Tuning a minibinder against a Schaedlerella anti-sigma factor antagonist

A phenylalanine juts from a helix of the target, an anti-sigma factor antagonist from Schaedlerella, with both oily and charged side chains nearby. A helical minibinder of 69 residues is modelled against this site. All structures and effects on binding here are computed rather than measured, and may be mistaken.

The target sequence is: MAGSWRNKEEGRTMSYIKKIEGDTIVIYEGDQKDFWIQETVGETYMKAFLGGRLKSVYVHDFSDEMLAFVSIGMNLILDFSAVSYMSFSFMRALLSIQQEIEKKDAELKLIRLPEHIYGEFEKTGFSELLDLGV

The starting binder is: MKLTKEQLKKLSSKFFSSKSERIDFVTNASDEDFYKLESEVEDFLDEEDLELNIEDVWDQLFFGDDILQ

Co-folded model of the target and the binder:
Amino acid sequence: MAGSWRNKEEGRTMSYIKKIEGDTIVIYEGDQKDFWIQETVGETYMKAFLGGRLKSVYVHDFSDEMLAFVSIGMNLILDFSAVSYMSFSFMRALLSIQQEIEKKDAELKLIRLPEHIYGEFEKTGFSELLDLGV
Amino acid sequence: MKLTKEQLKKLSSKFFSSKSERIDFVTNASDEDFYKLESEVEDFLDEEDLELNIEDVWDQLFFGDDILQ
């Protein structure tokens, strides 16, 4: 199916630029700051303030960053207070991170979810599998 | 561009007969299960002559309120 294969590749080739700005990883789509991760690294935890639009195309970069901290046994606290949008694929990536962090006997905690984001966790059943800090 | 309500219901009913079944799939499915689903969804989009981003279809399929019971 040449058409569906080409559409799939076109969707995967949407360009964005990842930059490190101090303690913040920023993803630009065109000239727009679209997604960002501000990291505060403690002794046993890393707290990430997430902001903007958690699009599926950003999942690989996000997961790699989180899993680097998971690999050294750190606890993760993810603050969603500045998140405006989250794709289903991004939500699924959080469950995968939960599974990996449990293997390290560490904890993943999601905090300060906006009401509409919390609603998406409820619709999918992920609210029963993740610590949403409520 | 989105699937219409009728198209979404047609697509969703191929894989899930209830909201509970959809939740069970999301919480238990492997990456291979999702890859297989992706292939089926792409076939559906081709059959309907739709050029939609598959990721937008995921949002409609899994975050939709009114397509399953």

Each round makes mutations in the parent, meaning the best binder so far.

What happens with leucine in place of Phe62, which lies in the binder's fourth helix against the target's Phe88? The variant is predicted to bind far more weakly, and no reliable binding arrangement emerges. Leucine is still hydrophobic, but probably cannot match the broad contact of an aromatic ring.

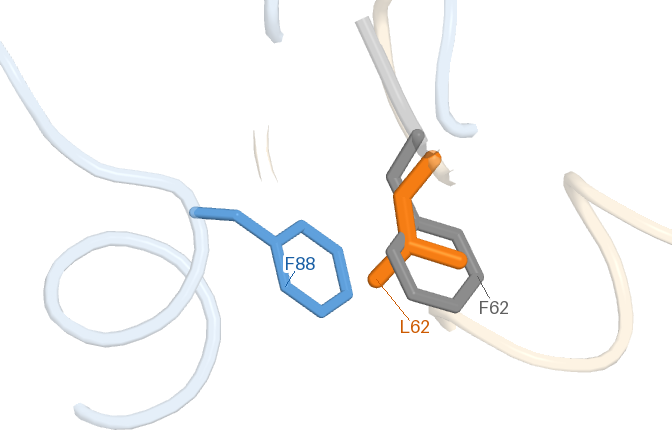
Leucine in place of Phe62 near the target's Phe88, with the old side chain gray, the new one orange and the target blue. The close-ups each come from a single predicted structure, whose polar contacts are dashed; the text follows the consensus of the predictions, so the two can differ.

In the same helix, Trp58 touches the target's Phe88, while Phe63 nestles among the target's Ser87, Phe88, Met91, Glu120 and Thr124, its backbone hydrogen-bonded to Lys123. How do serine in place of Trp58 and glycine in place of Phe63 fare, along with histidine in place of Glu51, a loop residue without steady contact? The modelled interface deteriorates severely. The binder's placement becomes uncertain, plausibly because two large rings are gone, though no single mutation can be blamed.

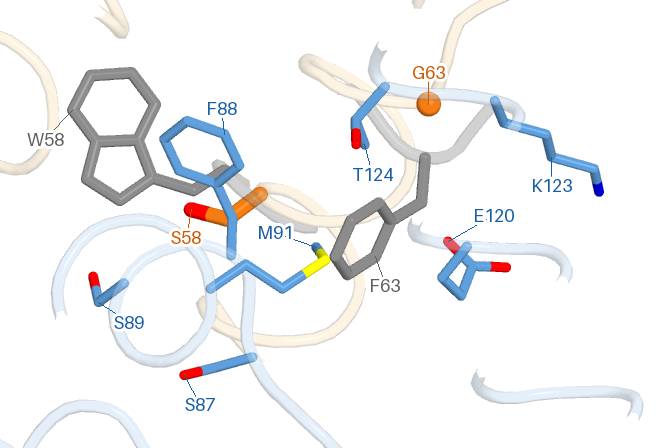
Glycine in place of Phe63 and serine in place of Trp58, near the target's Phe88, Met91 and Thr124.

Ile23, in the second helix, rests on the target's Thr124. What does glutamine in place of Ile23 do? It is expected to hurt. No dependable complex is predicted, so the contacts offer no explanation.

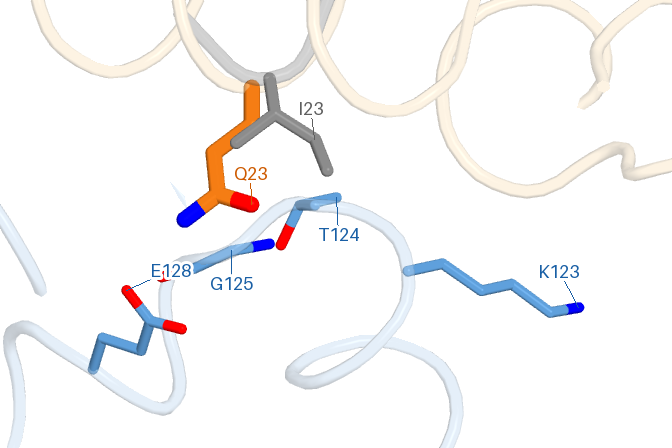
Glutamine in place of Ile23, near the target's Lys123, Thr124, Gly125 and Glu128.

What about lysine in place of Ile23 at that spot, with leucine in place of Phe63 beside the target's Phe88 and Met91? The pair is expected to enhance affinity and becomes the parent. Lys23 touches the target's Thr124 and Gly125, while Leu63 keeps the old contacts except the target's Ser87 and Thr124. The binder's Val26 now reaches that threonine, and its Gly64 backbone bonds to the target's Lys123. Lysine's long carbon chain may supply useful packing, but the credit cannot be divided.

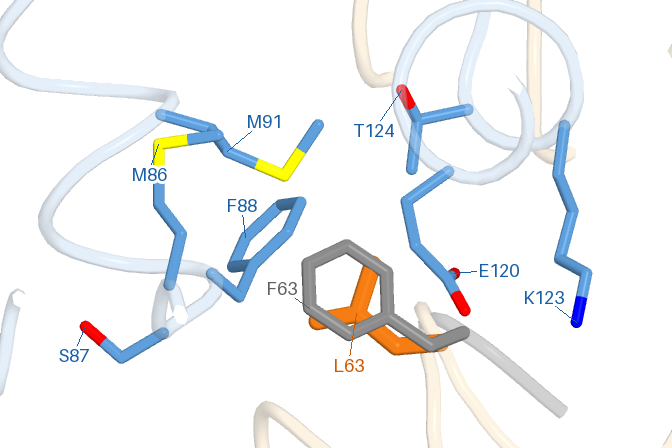
Leucine in place of Phe63, among the target's Phe88, Met91, Glu120 and Lys123.

Arg22, in the second helix, only grazes the target's Lys123. How does serine in place of Arg22 turn out? It is predicted to impair binding greatly, leaving no trustworthy placement. So faint a contact does not explain this; perhaps arginine supports the binder's own helix, which serine is less inclined to form.

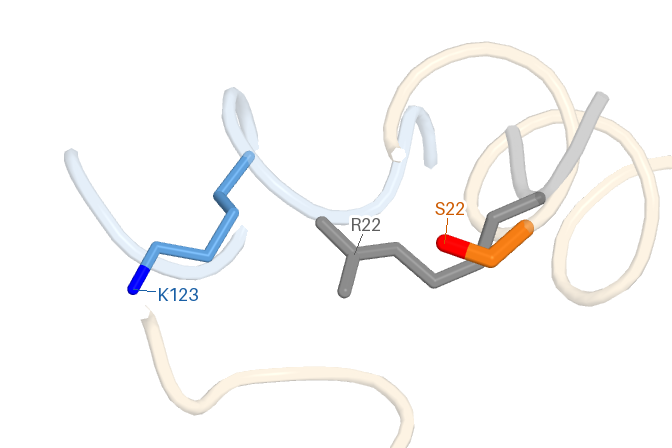
Serine in place of Arg22, near the target's Lys123.

Leu63 touches the target's Phe88, Met91 and Glu120, and loop residue Asp66 brushes the target's Lys123. What follows from valine in place of Leu63 and glutamate in place of Asp66? A large drop in affinity is expected, and the complex is no longer well defined. Short, beta-branched valine may reach poorly and suit the helix less, although glutamate could contribute.

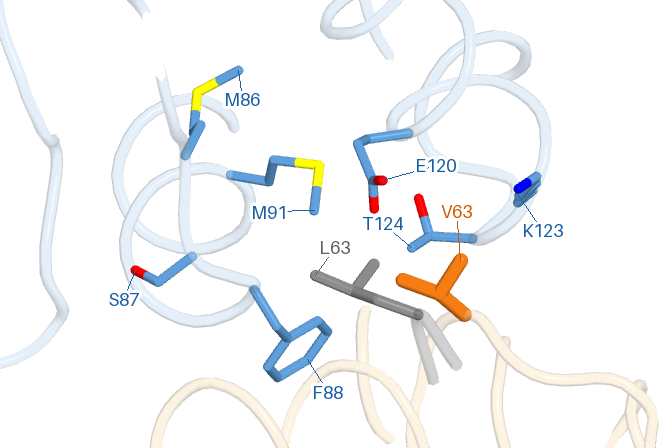
Valine in place of Leu63, near the target's Phe88, Met91 and Glu120.

Phe34, in the third helix, lies against the target's Phe88 and Arg92. Asp59, in the fourth, touches the target's Ser87 and hydrogen-bonds to its Tyr85 and Phe88 backbone. What comes of glycine in place of Phe34 with valine in place of Asp59? Predicted binding is far weaker. The binder docks differently, with Gly34 skimming the target's Phe88 and Ser89, and Val59 against the target's Glu120. Losing both a ring and a hydrogen-bonding side chain likely removes what held the orientation.

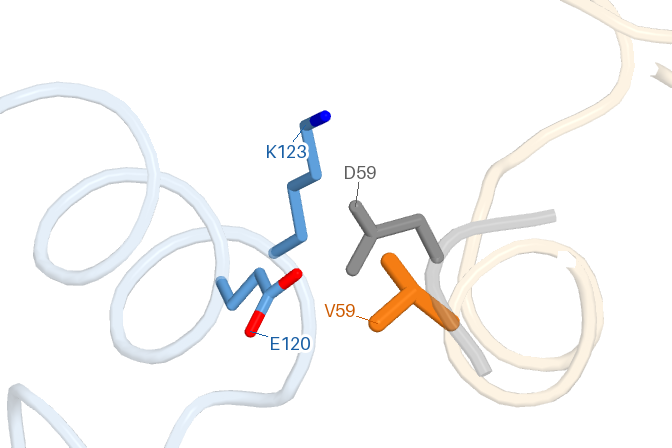
Valine in place of Asp59, with the target's Glu120 and Lys123.

Suppose that same hydrogen-bonding residue grows longer. What is the effect of glutamate in place of Asp59, with phenylalanine in place of Leu63 by the target's Met91? Together they are expected to hurt badly, and no convincing arrangement is found. Since the starting binder accommodates Phe63, suspicion falls on glutamate, whose extra carbon may misalign the hydrogen bonds.

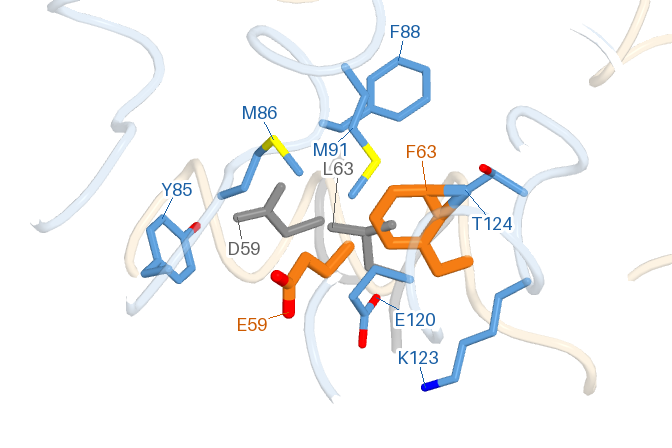
Phenylalanine in place of Leu63 and glutamate in place of Asp59, near the target's Tyr85, Phe88 and Met91.

Val26, in the second helix, meets the target's Phe88, Thr124 and Phe126. The binder's Phe62 also meets that Phe88, while third-helix Glu38 has no steady partner. How do alanine in place of Val26, aspartate in place of Glu38 and histidine in place of Phe62 fare? The modelled interface deteriorates sharply, with no clear docking. Thinner hydrophobic cover over the target's Phe88 is a plausible cause.

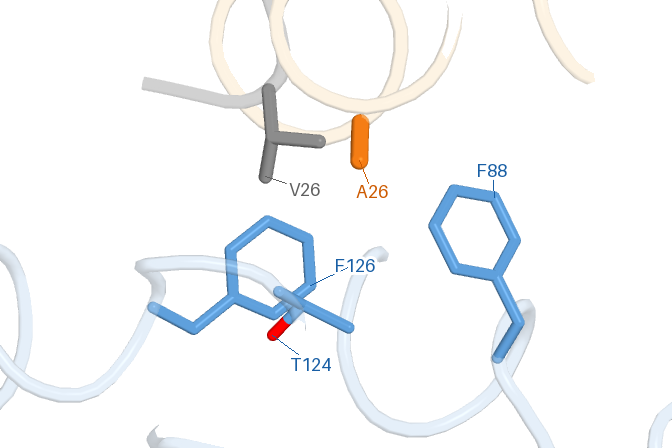
Alanine in place of Val26, near the target's Phe88, Thr124 and Phe126.

Glu55, in the fourth helix, touches the target's Ser56 and hydrogen-bonds to its Ser89. What does valine in place of Glu55 bring? It is expected to reduce affinity. The binder adopts another orientation, with Val55 against the target's Phe88, Glu120 and Lys123. A polar side chain probably suits the serines better.

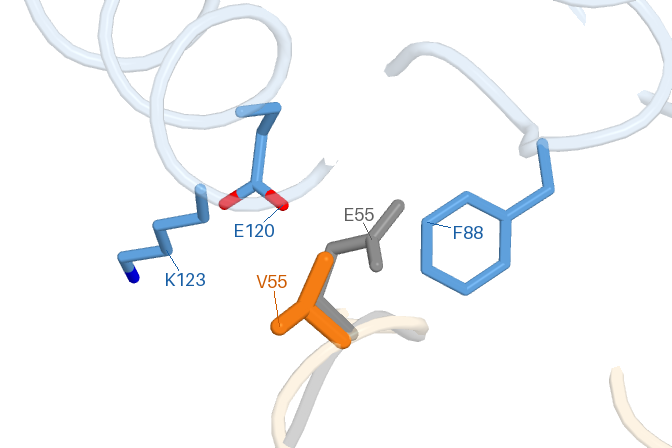
Valine in place of Glu55, with the target's Phe88, Glu120 and Lys123.

How does the current parent respond to leucine in place of Phe62, the ring beside the target's Phe88? It too is predicted to bind far more weakly. Leu62 finds no steady contact, and the binder shifts, losing contacts with the target's Gly125 and Glu120 and the bond from its own Gly64 to the target's Lys123. The same result in two parents suggests that the ring's size and shape matter.

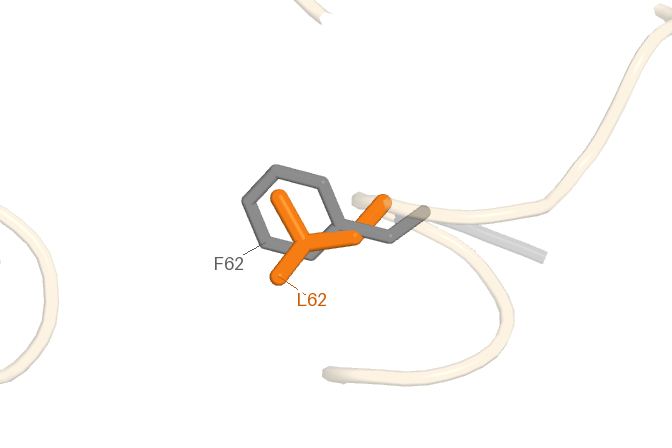
Leucine in place of Phe62, with no target residue near enough to draw.

What if the ring against the target's Phe88 and Arg92 gains a hydroxyl, through tyrosine in place of Phe34? This is predicted to improve binding and is carried forward. Tyr34 keeps both partners, though the binder's Asp31 loses its salt bridge to the target's Arg92. The contacts do not explain the gain, but a hydroxyl may suit this polar edge.

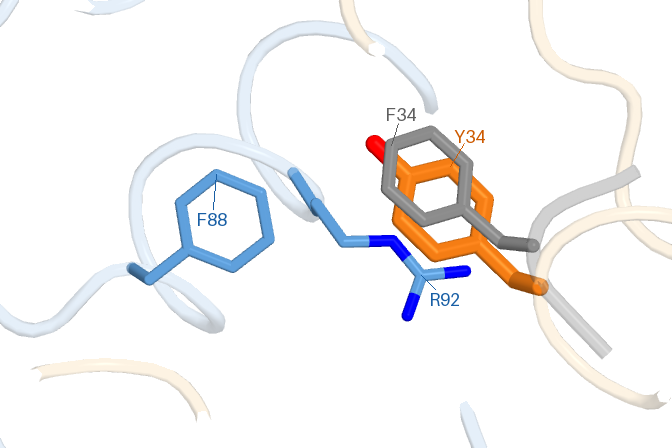
Tyrosine in place of Phe34, beside the target's Phe88 and Arg92.

In the binder's loops, Asn53 has no lasting contact and Gly64 just brushes the target's Lys123. What do serine in place of Asn53 and serine in place of Gly64 do? Predicted binding is essentially unchanged, so the parent stays. Neither serine gains a partner, while Glu55 loses its bond to the target's Ser89 and Leu63 parts from the target's Met91 and Glu120, at no evident net cost.

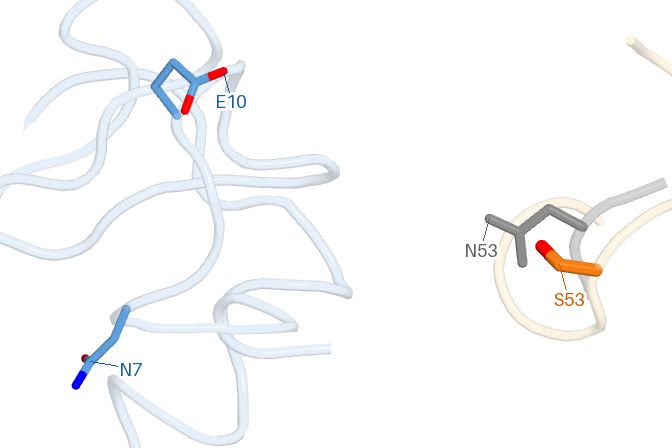
Serine in place of Asn53, with the target's Asn7 and Glu10.

Trp58 leans on the target's Phe88, whereas second-helix Lys19 and loop residue Asp66 lack steady contacts. How do proline in place of Lys19, leucine in place of Trp58 and serine in place of Asp66 work out? The set is predicted to impair binding. Leu58 makes no steady contact, and Leu63 loses the target's Glu120. Leucine may be too small here, though proline could also disturb its helix.

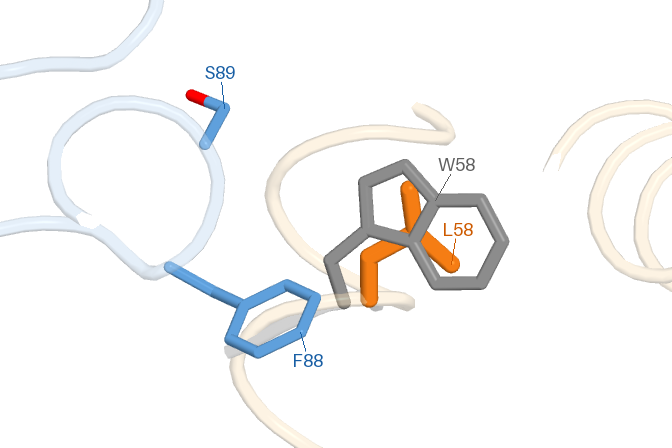
Leucine in place of Trp58, near the target's Phe88 and Ser89.

Second-helix Thr27 touches the target's Gly125 and Leu129, third-helix Val41 has no regular partner, and Leu63 meets the target's Ser87, Phe88, Met91 and Glu120. What about arginine in place of Thr27, isoleucine in place of Val41 and phenylalanine in place of Leu63? The modelled interface improves, and all three are kept. Arg27 trades the old packing for a salt bridge to the target's Glu128, Phe63 adds the target's Thr124, and Ile41 still lacks a partner. Glu55 also gains a hydrogen bond to the target's Ser56. Charge pairing and fuller packing may both contribute.

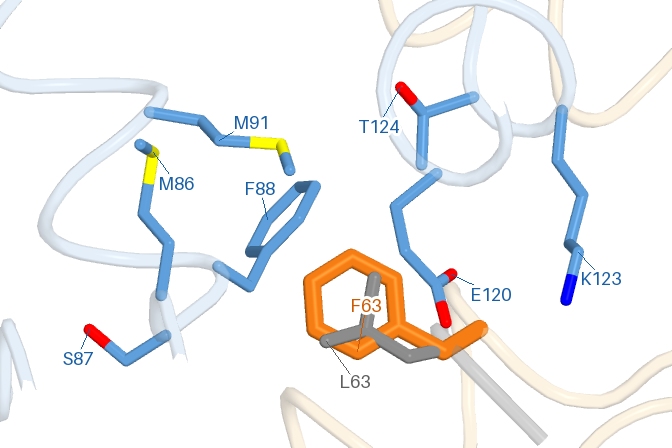
Phenylalanine in place of Leu63, among the target's Phe88, Met91, Glu120 and Thr124.

What does serine in place of Gly64 do alone, in the loop that grazes the target's Lys123? It is expected to help, and this variant becomes the parent. The contact stays marginal, leaving the gain unexplained; serine might make the loop less floppy. Its earlier neutral showing came with another parent and a second mutation.

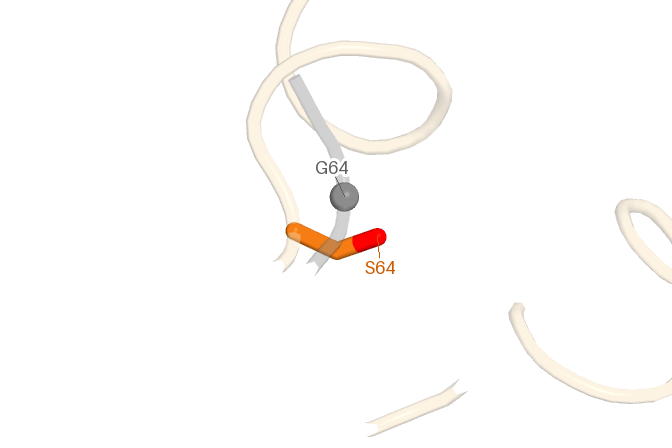
Serine in place of Gly64, with no target residue close enough to show.

Neither Glu48 in the third helix nor Gln60 in the fourth steadily touches the target. What results from tyrosine in place of Glu48 and alanine in place of Gln60? The variant is predicted to bind more weakly. Neither newcomer gains a contact, so the cause may lie within the binder itself.

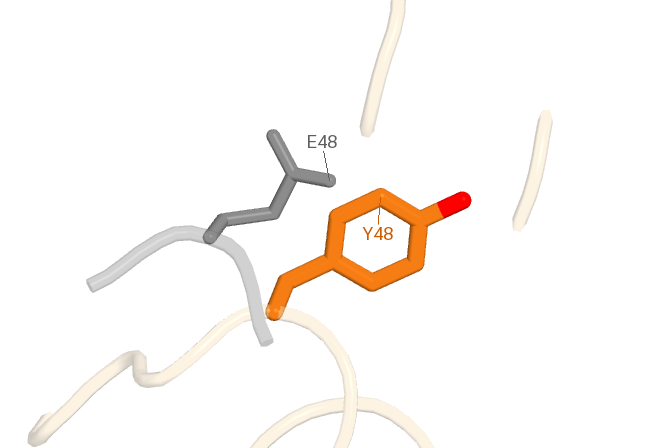
Tyrosine in place of Glu48, with no target residue within drawing range.

Glu55 hydrogen-bonds to the target's Ser56, while second-helix Asn28 and fourth-helix Ile54 have no steady partners. How do aspartate in place of Asn28, valine in place of Ile54 and aspartate in place of Glu55 fare? Expected affinity stays about level, and the parent is retained. Asp55 touches the target's Ser56 without the hydrogen bond, Arg27 exchanges its salt bridge for contact with the target's Leu129, and Lys23 loses a bond to the target's Glu122 backbone. These polar links therefore seem replaceable.

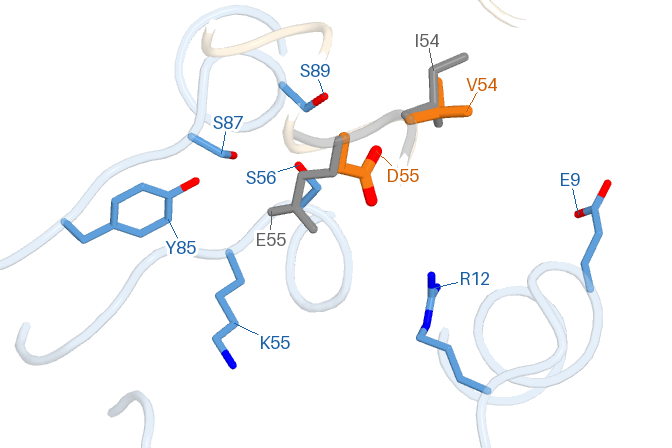
Aspartate in place of Glu55 and valine in place of Ile54, near the target's Ser56, Tyr85 and Ser89.

The best design overall carries Lys23, Arg27, Tyr34, Ile41 and Ser64, with Phe63 restored. Its interface is modelled with confidence, and it is predicted to bind far more tightly than the starting binder.

Its sequence is: MKLTKEQLKKLSSKFFSSKSERKDFVRNASDEDYYKLESEIEDFLDEEDLELNIEDVWDQLFFSDDILQ

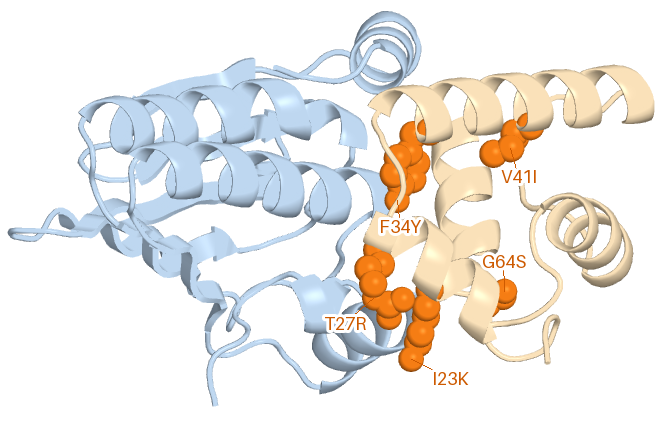
The final complex, with the target pale blue, the binder pale orange and side chains that differ from the start as orange spheres.

The predictions favor a binder that surrounds the target's Phe88 with Val26 and aromatic side chains: tyrosine at 34, tryptophan at 58, and phenylalanine at 62 and 63, where leucine can serve only at 63. They also favor aspartate at 59 for hydrogen bonds to the target's Tyr85 and Phe88 backbone. Around this core, they prefer an acidic residue at 55 beside the target's Ser56, lysine at 23 near the target's Glu122 and Gly125, and arginine at 27 facing the target's Glu128, though the last two arrive only alongside other mutations.

They disfavor stripping away the aromatic cluster, most clearly at the binder's Phe62, as well as valine at 55, glutamine at 23 and, less certainly, replacing Asp59. Marginal contacts deserve care too, since the predictions favor keeping the binder's Arg22 and Ser64 although neither does more than graze the target.